Mutating a minibinder against a DUF3997 domain protein

The starting design is a 76-residue minibinder that lays its first helix across a DUF3997 domain-containing protein from Oxalobacteraceae. All structures and binding effects here come from computation, not from measurement.

Target sequence: MRLIPMRTAVYRILLATFFMLGVMGCSDTKSLPGNYKLERWEDNKTYYLLGPSTQDAKGGGLIDGTVLRIAWSDEVIFAERLSTFRGDPDGWMLIDIKSGKVSGPISESECDIFLKKYHLQVKEVGQAWNEL

Starting binder: RLVLERQEGDLPDRRLQFIADLVARFLRDEPDAASKVVPTRSGRVTLVPLPDAPPGTVRATYETARGVATAVFREQ

The predicted pose of the binder on its target:
Amino acid sequence: MRLIPMRTAVYRILLATFFMLGVMGCSDTKSLPGNYKLERWEDNKTYYLLGPSTQDAKGGGLIDGTVLRIAWSDEVIFAERLSTFRGDPDGWMLIDIKSGKVSGPISESECDIFLKKYHLQVKEVGQAWNEL
Amino acid sequence: RLVLERQEGDLPDRRLQFIADLVARFLRDEPDAASKVVPTRSGRVTLVPLPDAPPGTVRATYETARGVATAVFREQ
């Protein structure tokens, strides 16, 4: 049966692709104020927020969830969290850049008040990524 | 919310979180699909609803050159 080598060849091709891509890295980052970072994951559609420390303690980054929309200044980061795993609530997270304090989720009405206070315009995370 | 039912292979926290995010979006956006393949830079993720399990149960298979890992999530 000549089809047996084809299954082995497919497995070897998958292994070779992994070795090549492992050297190239699996994510991109772009800087925000205060050494915070926005990280775009390997599907180019999933984003995480990283804190200024070099080590992320959890796989969901600083806010333990993916980023859907974002706004920032030199003082604050607003990030809309989607937390699909581990049971944390979704919603708007507020990060005080200087202290590193992560607060939230806050209500939509509270978020609107803060955005007006800081003169911030919310962007879809992919748009924010492209403009950084 | 998703609950991790089973896991085989190497799934560090970021990969597990990423797969959970894909499963949640799949269940929300394509509830009638028989499967979905999500291309990634390092390989692909295949999402398959399990017909013999409670509704909202999806097997995710993450394939890279390094190997294959699986996780099964159930929607609560």

Target residues are always labelled as such; the rest are the binder's. Along the helix, R14 forms a salt bridge with target E39, F18 rests against target W41, D43 and T46, and D21 hydrogen bonds to target Y48 and T84. L16 and A20 join the strand residue F73 around target F85. The loop from T40 to S42, together with Y62, holds target E42. Each mutant is built on the best design so far, called the reference, and compared with it.

1. D21->L and F73->V replace the helix aspartate bonded to target Y48 and T84, and the ring lying against target F85. The mutant is predicted to bind far worse. L21 touches target T46, T84 and F85, V73 has no lasting contact, and the binder shifts. Lost hydrogen bonds and lost aromatic packing could both contribute.

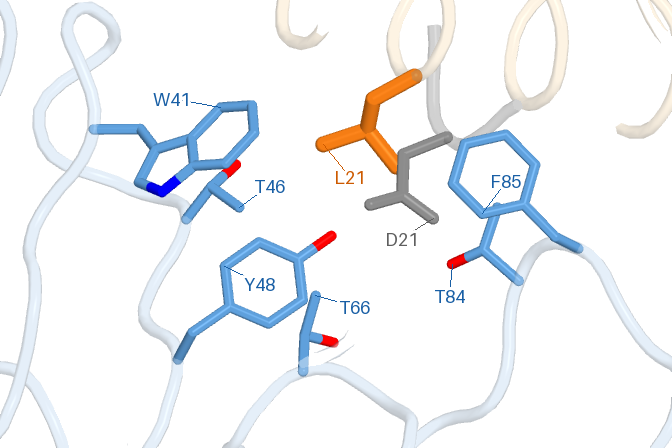
D21->L with target W41, T46, Y48, T66, T84 and F85, showing the old side chain in gray, the new in orange and target residues in blue. Here and below, any dashes link polar atoms that lie close in one sampled model; some don't hold up in repeat predictions, and the text doesn't count them.

2. L22->P changes a helix residue that only grazes target D43. The predicted loss is large, and no reliable binding pose emerges. Proline lacks the backbone NH needed in mid-helix, so it probably distorts the segment carrying much of the interface.

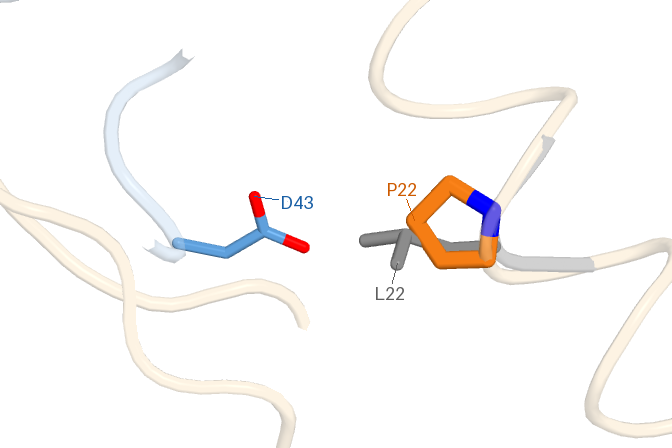
L22->P near target D43, with the mutant laid onto the reference's pose.

3. P39->R alters a strand residue just before the binding loop, in faint contact with target D43. Predicted affinity decreases. The arginine merely brushes target E42 and D43, while R41 loses its hydrogen bond to the backbone of target W41. The rigid proline may help position the loop.

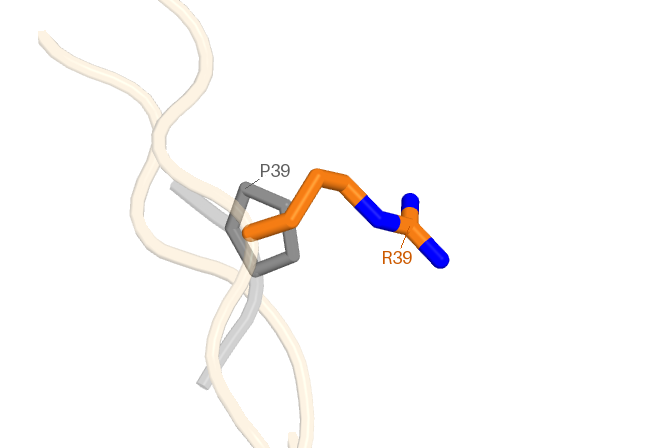
P39->R, with no target residue close enough to draw.

4. A20->Q comes with R41->K. A20 sits against target F85, and R41 hydrogen bonds to target N44 and the backbone of target C26, W41 and E42. This pair is expected to hurt. Q20 trades its packing for a bond to the backbone of target T84, and K41 keeps only the contacts with target E42. Lysine probably cannot reproduce the network of arginine's branched tip, though either mutation could be responsible.

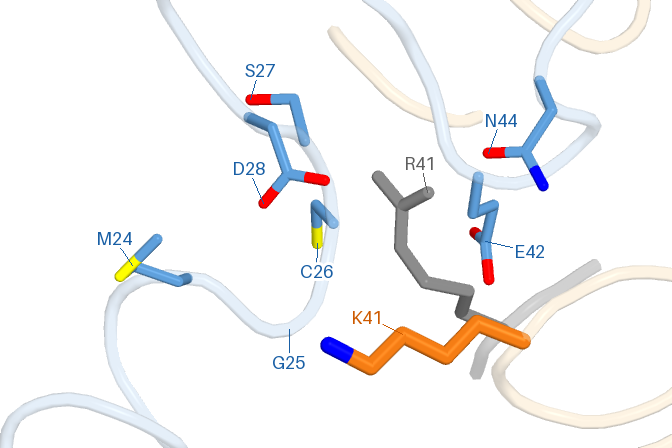
R41->K with target M24, G25, C26, S27, D28, E42 and N44.

5. D13->P removes a salt bridge to target R86 near the start of the helix. The mutant is predicted to bind better and becomes the reference. P13 only skims target A57 and K58, but neighbouring R14 moves its hydrogen bond from the backbone of target G59 to that of target D56, and packs there too. A helix's first turn accommodates proline well, so the likely benefit is a steadier backbone beneath R14.

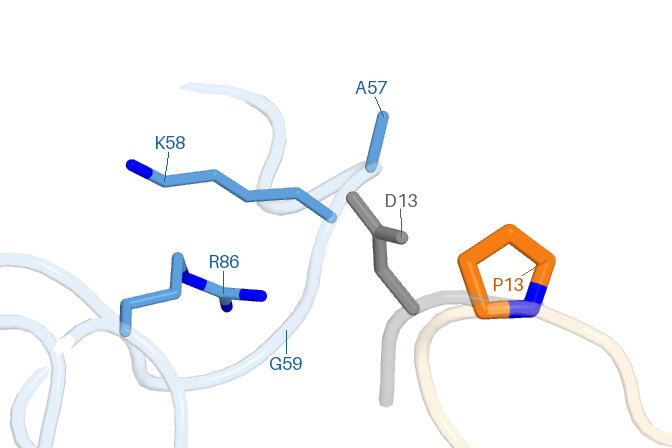
D13->P with target A57, K58, G59 and R86.

6. R1->Q and Q17->N change the N-terminal residue, which touches target G87, and a helix residue that now contacts target G59 and F85 and bonds to target T84 and R86. Predicted affinity increases, and both mutations are carried forward. Q1 lies against target R86 and G87, while N17 retains only target G59 and R86. Removing a positive charge near a target arginine may help, as may a shorter side chain at 17; the two effects are not separated.

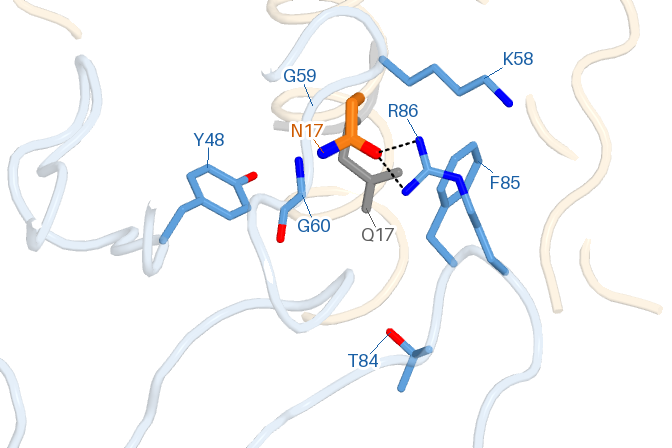
Q17->N with target Y48, K58, G59, G60, T84, F85 and R86.

7. P13->W is paired with R41->H. The proline lies lightly on target A57 and K58, while the loop arginine now forms a salt bridge with target D28 and hydrogen bonds with target W41, E42 and N44. The result is far inferior by the score, and the binder cannot be placed with confidence. Histidine is shorter and mostly neutral, a poor substitute beside an aspartate, and tryptophan may also unsettle the start of the helix.

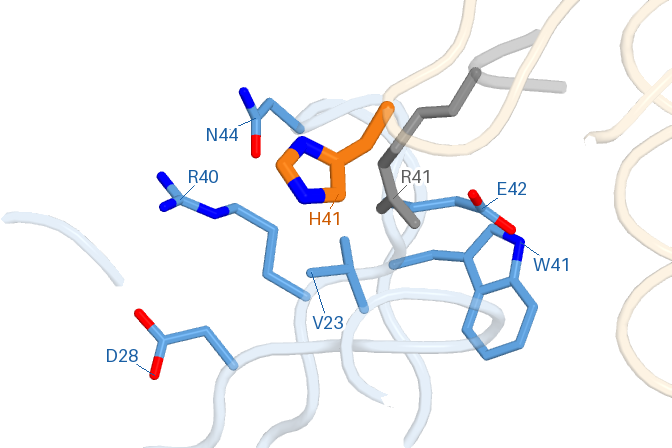
R41->H with target V23, D28, R40, W41, E42 and N44.

8. N17->Y and F18->I alter adjacent helix residues, the first touching target G59 and R86, the second target W41, D43 and T46. Predicted affinity decreases sharply. Y17 makes extensive contacts, including hydrogen bonds to target D64 and G65, and I18 meets target W41 and Y48. However, R14 loses packing against target W41 and D56, and R15 loses its salt bridge to target E42. The new contacts seem to come at the expense of more useful ones.

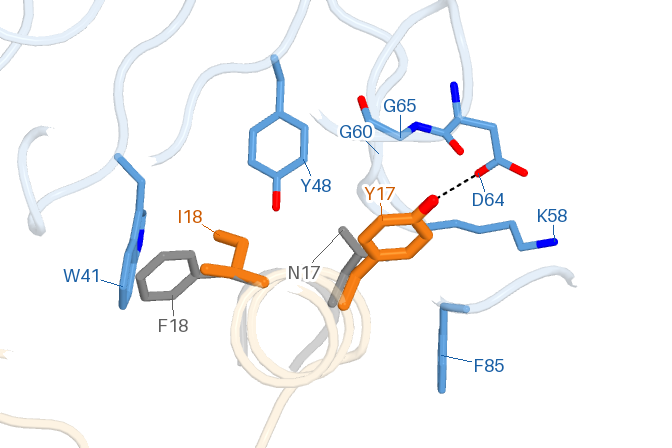
N17->Y and F18->I with target W41, Y48, K58, G60, D64, G65 and F85.

9. L2->D and Y62->W affect two strands: L2 packs against target F85 and pairs with its backbone, and Y62 hydrogen bonds to target E42. The outcome is a predicted loss. Both new residues hardly reach those partners. Aspartate is a poor match for an aromatic ring and tryptophan lacks tyrosine's hydroxyl, so each plausibly costs something.

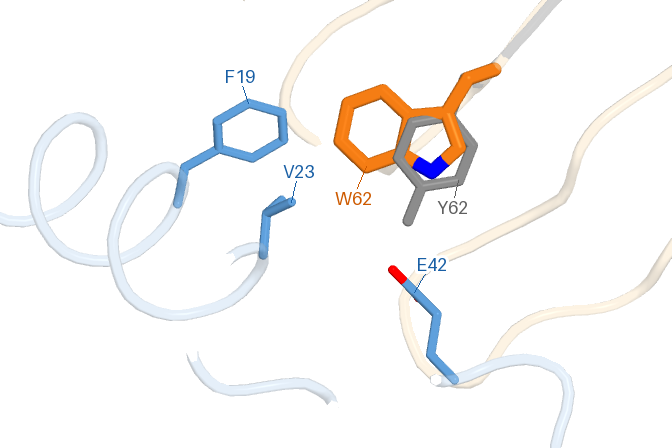
Y62->W with target F19, V23 and E42, the old binder laid onto the new pose.

10. L22->F and R28->I change helix residues that respectively graze target D43 and T46 and rest on target L82. Together they are expected to hurt badly. F22 gains packing against target W41 and D43, but I28 scarcely reaches target L82. R14 also leaves target W41, and R25 lets go of target T46 and L82. The added ring may crowd its neighbours, and isoleucine may be too short at 28.

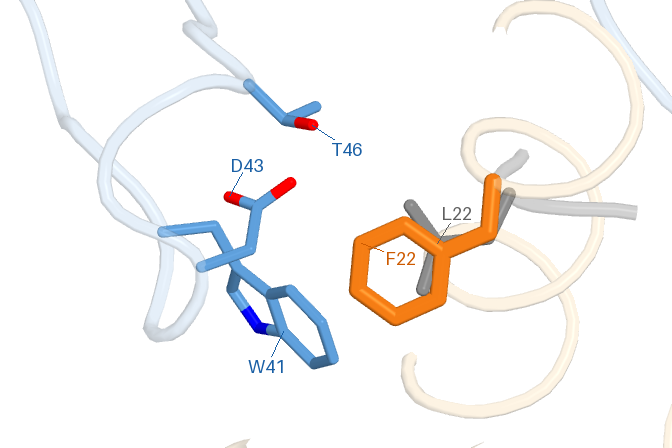
L22->F with target W41, D43 and T46.

11. Q1->Y and T40->Y place rings at loop positions touching target R86 and G87, and target E42, respectively. This mutant is predicted to bind worse. Y1 makes only glancing contact. Y40 still lies against target E42, but R41 loses its bonds to the backbone of target W41 and E42. A disturbed loop could outweigh the contacts that D21 gains with target T84, F85 and R86.

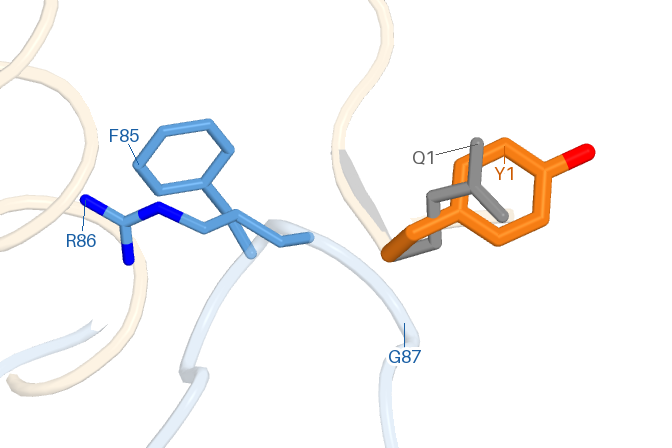
Q1->Y with target F85, R86 and G87, the old binder laid onto the new pose.

12. D21->L, this time alone, replaces the aspartate that bonds to target Y48 and packs against target Y48 and T66. A large predicted loss follows. Leucine contacts only target T46, R25 loses its bond to that residue, and R14 comes away from target D56. This mutation is therefore damaging even with F73 intact, probably because the hydroxyl-rich patch needs a polar partner.

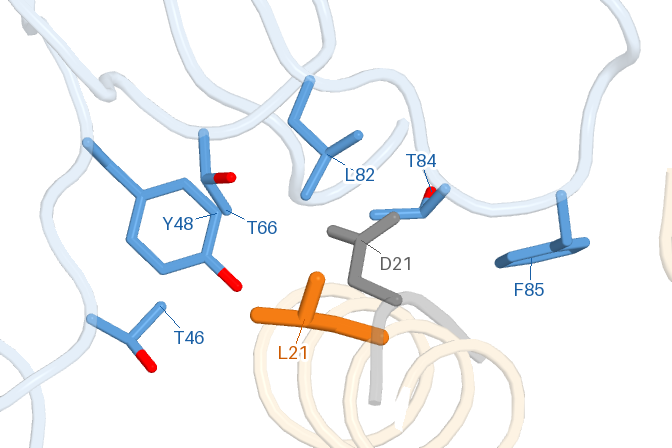
D21->L with target T46, Y48, T66, L82, T84 and F85.

13. A71->V enlarges a strand residue with no persistent target contact. It is inferior by the score. Valine stays out of the interface too, while P13 gains packing against target K58 and R41 a bond to the backbone of target G25. These contacts do not explain the result; strain within the binder's fold is one possibility.

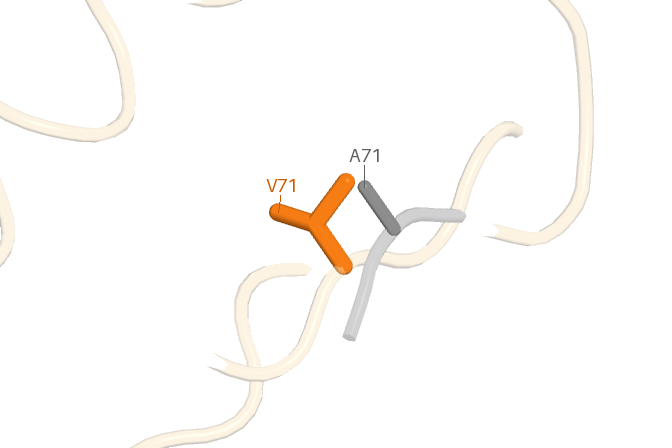
A71->V, with no target residue near enough to show.

14. N17->T and D21->S put small hydroxyl side chains on the helix, where N17 touches target G59 and R86, and D21 target Y48 and T66. The pair brings a predicted gain and becomes the reference. T17 keeps both partners and adds a bond to the backbone of target K58, while S21 preserves the bond to target Y48. L16, A24 and R28 gain packing against target F85, L82 and L68, respectively. Smaller polar residues may let the helix settle closer, though neither mutation can be credited alone.

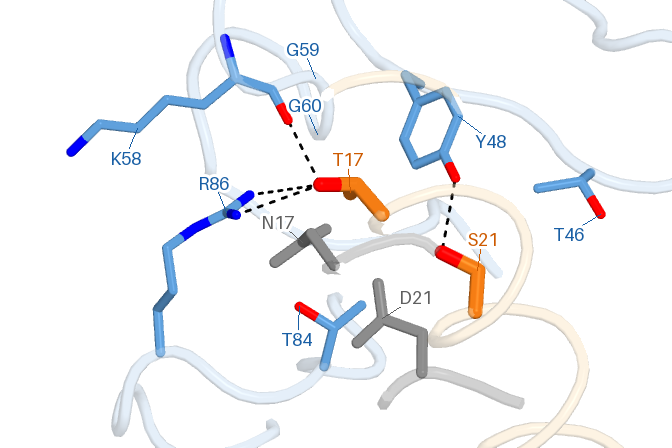
N17->T and D21->S with target T46, Y48, K58, G59, G60, T84 and R86.

15. P13->R and F73->A replace the proline skimming target A57 and K58 and the ring against target F85. Predicted affinity decreases. R13 packs against target K58, A73 makes no stable contact, and the pose moves, separating L16 from target F85 and breaking the bond from T17 to target R86. Mutant 1 also shifts when F73 shrinks, suggesting that the ring helps seat the binder, although both cases include another mutation.

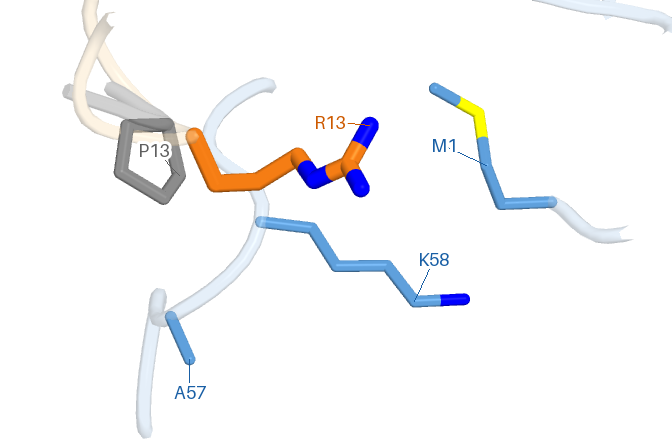
P13->R with target M1, A57 and K58, the old binder laid onto the new pose.

16. P13->G changes only that proline, with its light touch on target A57 and K58. The mutant is predicted to bind worse. Glycine holds no contact, R14 switches its bond from the backbone of target D56 back to target G59, and T17 loses target R86. The switch reverses the one in mutant 5, supporting the idea that rigidity at 13 positions the neighbours.

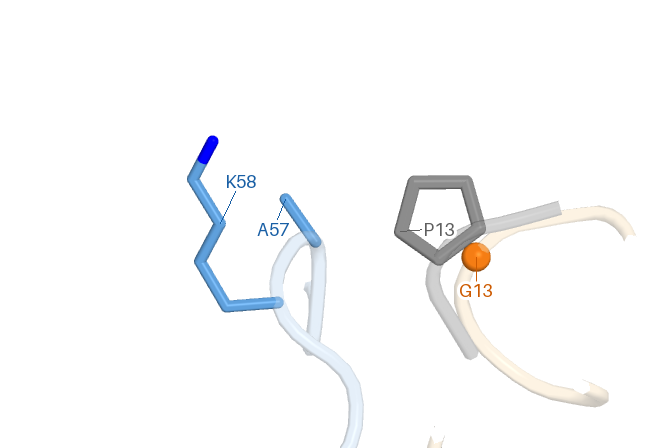
P13->G with target A57 and K58.

17. A20->R and T40->W enlarge a helix residue against target F85 and a loop residue that both packs against and hydrogen bonds to target E42. The predicted loss is large, with no dependable pose to inspect. Both sites lie close against the target, so either bulky replacement may simply not fit.

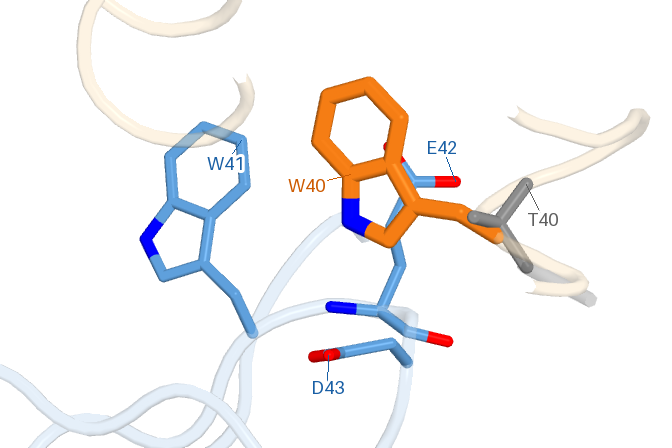
T40->W with target W41, E42 and D43, the mutant laid onto the reference's pose.

18. T40->N and R66->A change the same threonine at target E42 and a loop arginine that now has no sustained target contact. The mutant is predicted to bind much worse, and its placement is uncertain. Asparagine may fail to mimic threonine's hydroxyl and branched shape, or R66 may support the fold; no contacts are available to settle this.

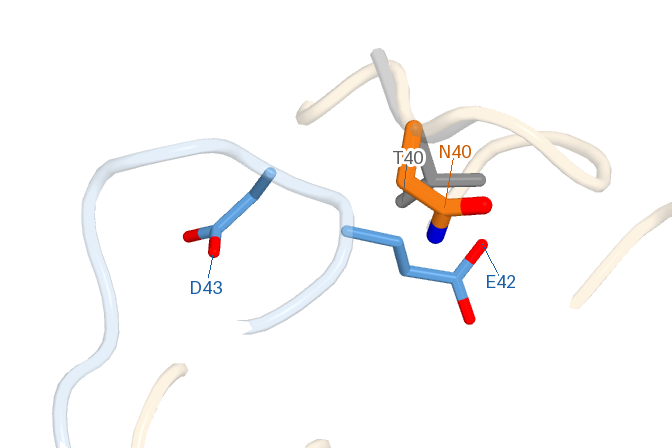
T40->N with target E42 and D43, the mutant laid onto the reference's pose.

19. R15->L and S21->N replace the helix residues that form a salt bridge with target E42 and a hydrogen bond with target Y48. Predicted affinity decreases greatly. L15 touches target M24 instead, and N21 only brushes its surroundings. L16 loses target F85, while A24 and R25 lose target L82. The missing charge pair may matter, and polarity alone seems not to secure the bond at 21.

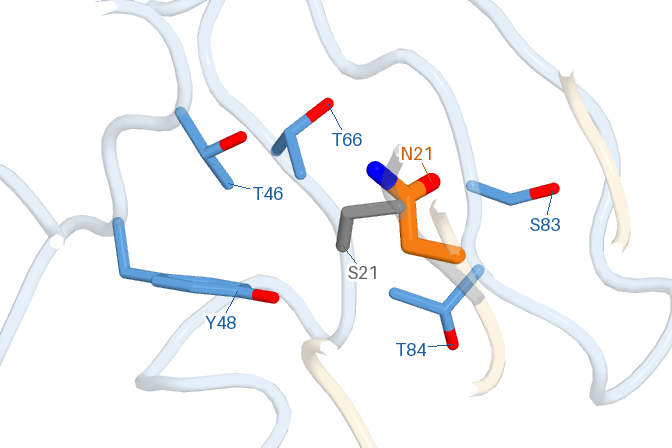
S21->N with target T46, Y48, T66, S83 and T84.

The best design overall is mutant 14, which is predicted to bind far better than the start. Its net mutations are R1->Q, D13->P, Q17->T and D21->S.

Final binder: QLVLERQEGDLPPRRLTFIASLVARFLRDEPDAASKVVPTRSGRVTLVPLPDAPPGTVRATYETARGVATAVFREQ

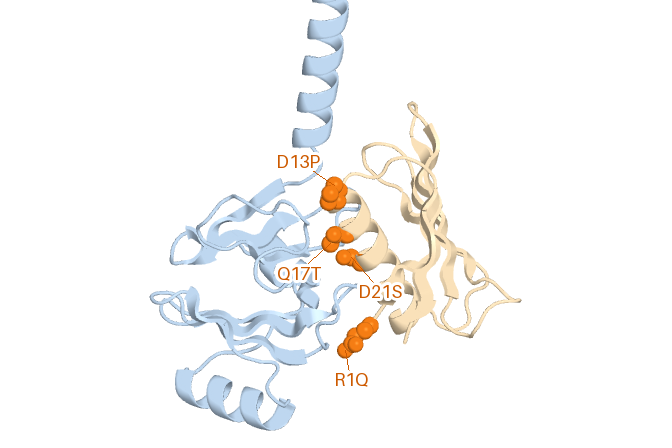
The final complex, with the target pale blue, the binder pale orange and side chains that differ from the start as orange spheres.

Against this target, the predictions favor a closely seated helix with proline at 13 and small hydrogen-bonding residues at 17 and 21: threonine toward target K58 and R86, and serine toward target Y48. Around them, the best model keeps F18 against target W41 and gathers the nonpolar L2, L16, A20 and F73 around target F85. Arginines meet the acidic surface, with R14 at target E39 and D56, R15 at target E42, R25 at target D43 and R41 at target D28. The hydroxyl-bearing T40, S42 and Y62 hydrogen bond to target E42.

The predictions most directly disfavor leucine at 21, proline at 22, glycine at 13, arginine at 39 and valine at 71, each tested alone. Paired mutations also argue, less specifically, against bulk at 17, 20, 22 or 40, replacing R41, and shrinking F73. Overall, they favor side chains that preserve the seating of the helix and loop over larger ones that add contacts while displacing their neighbours.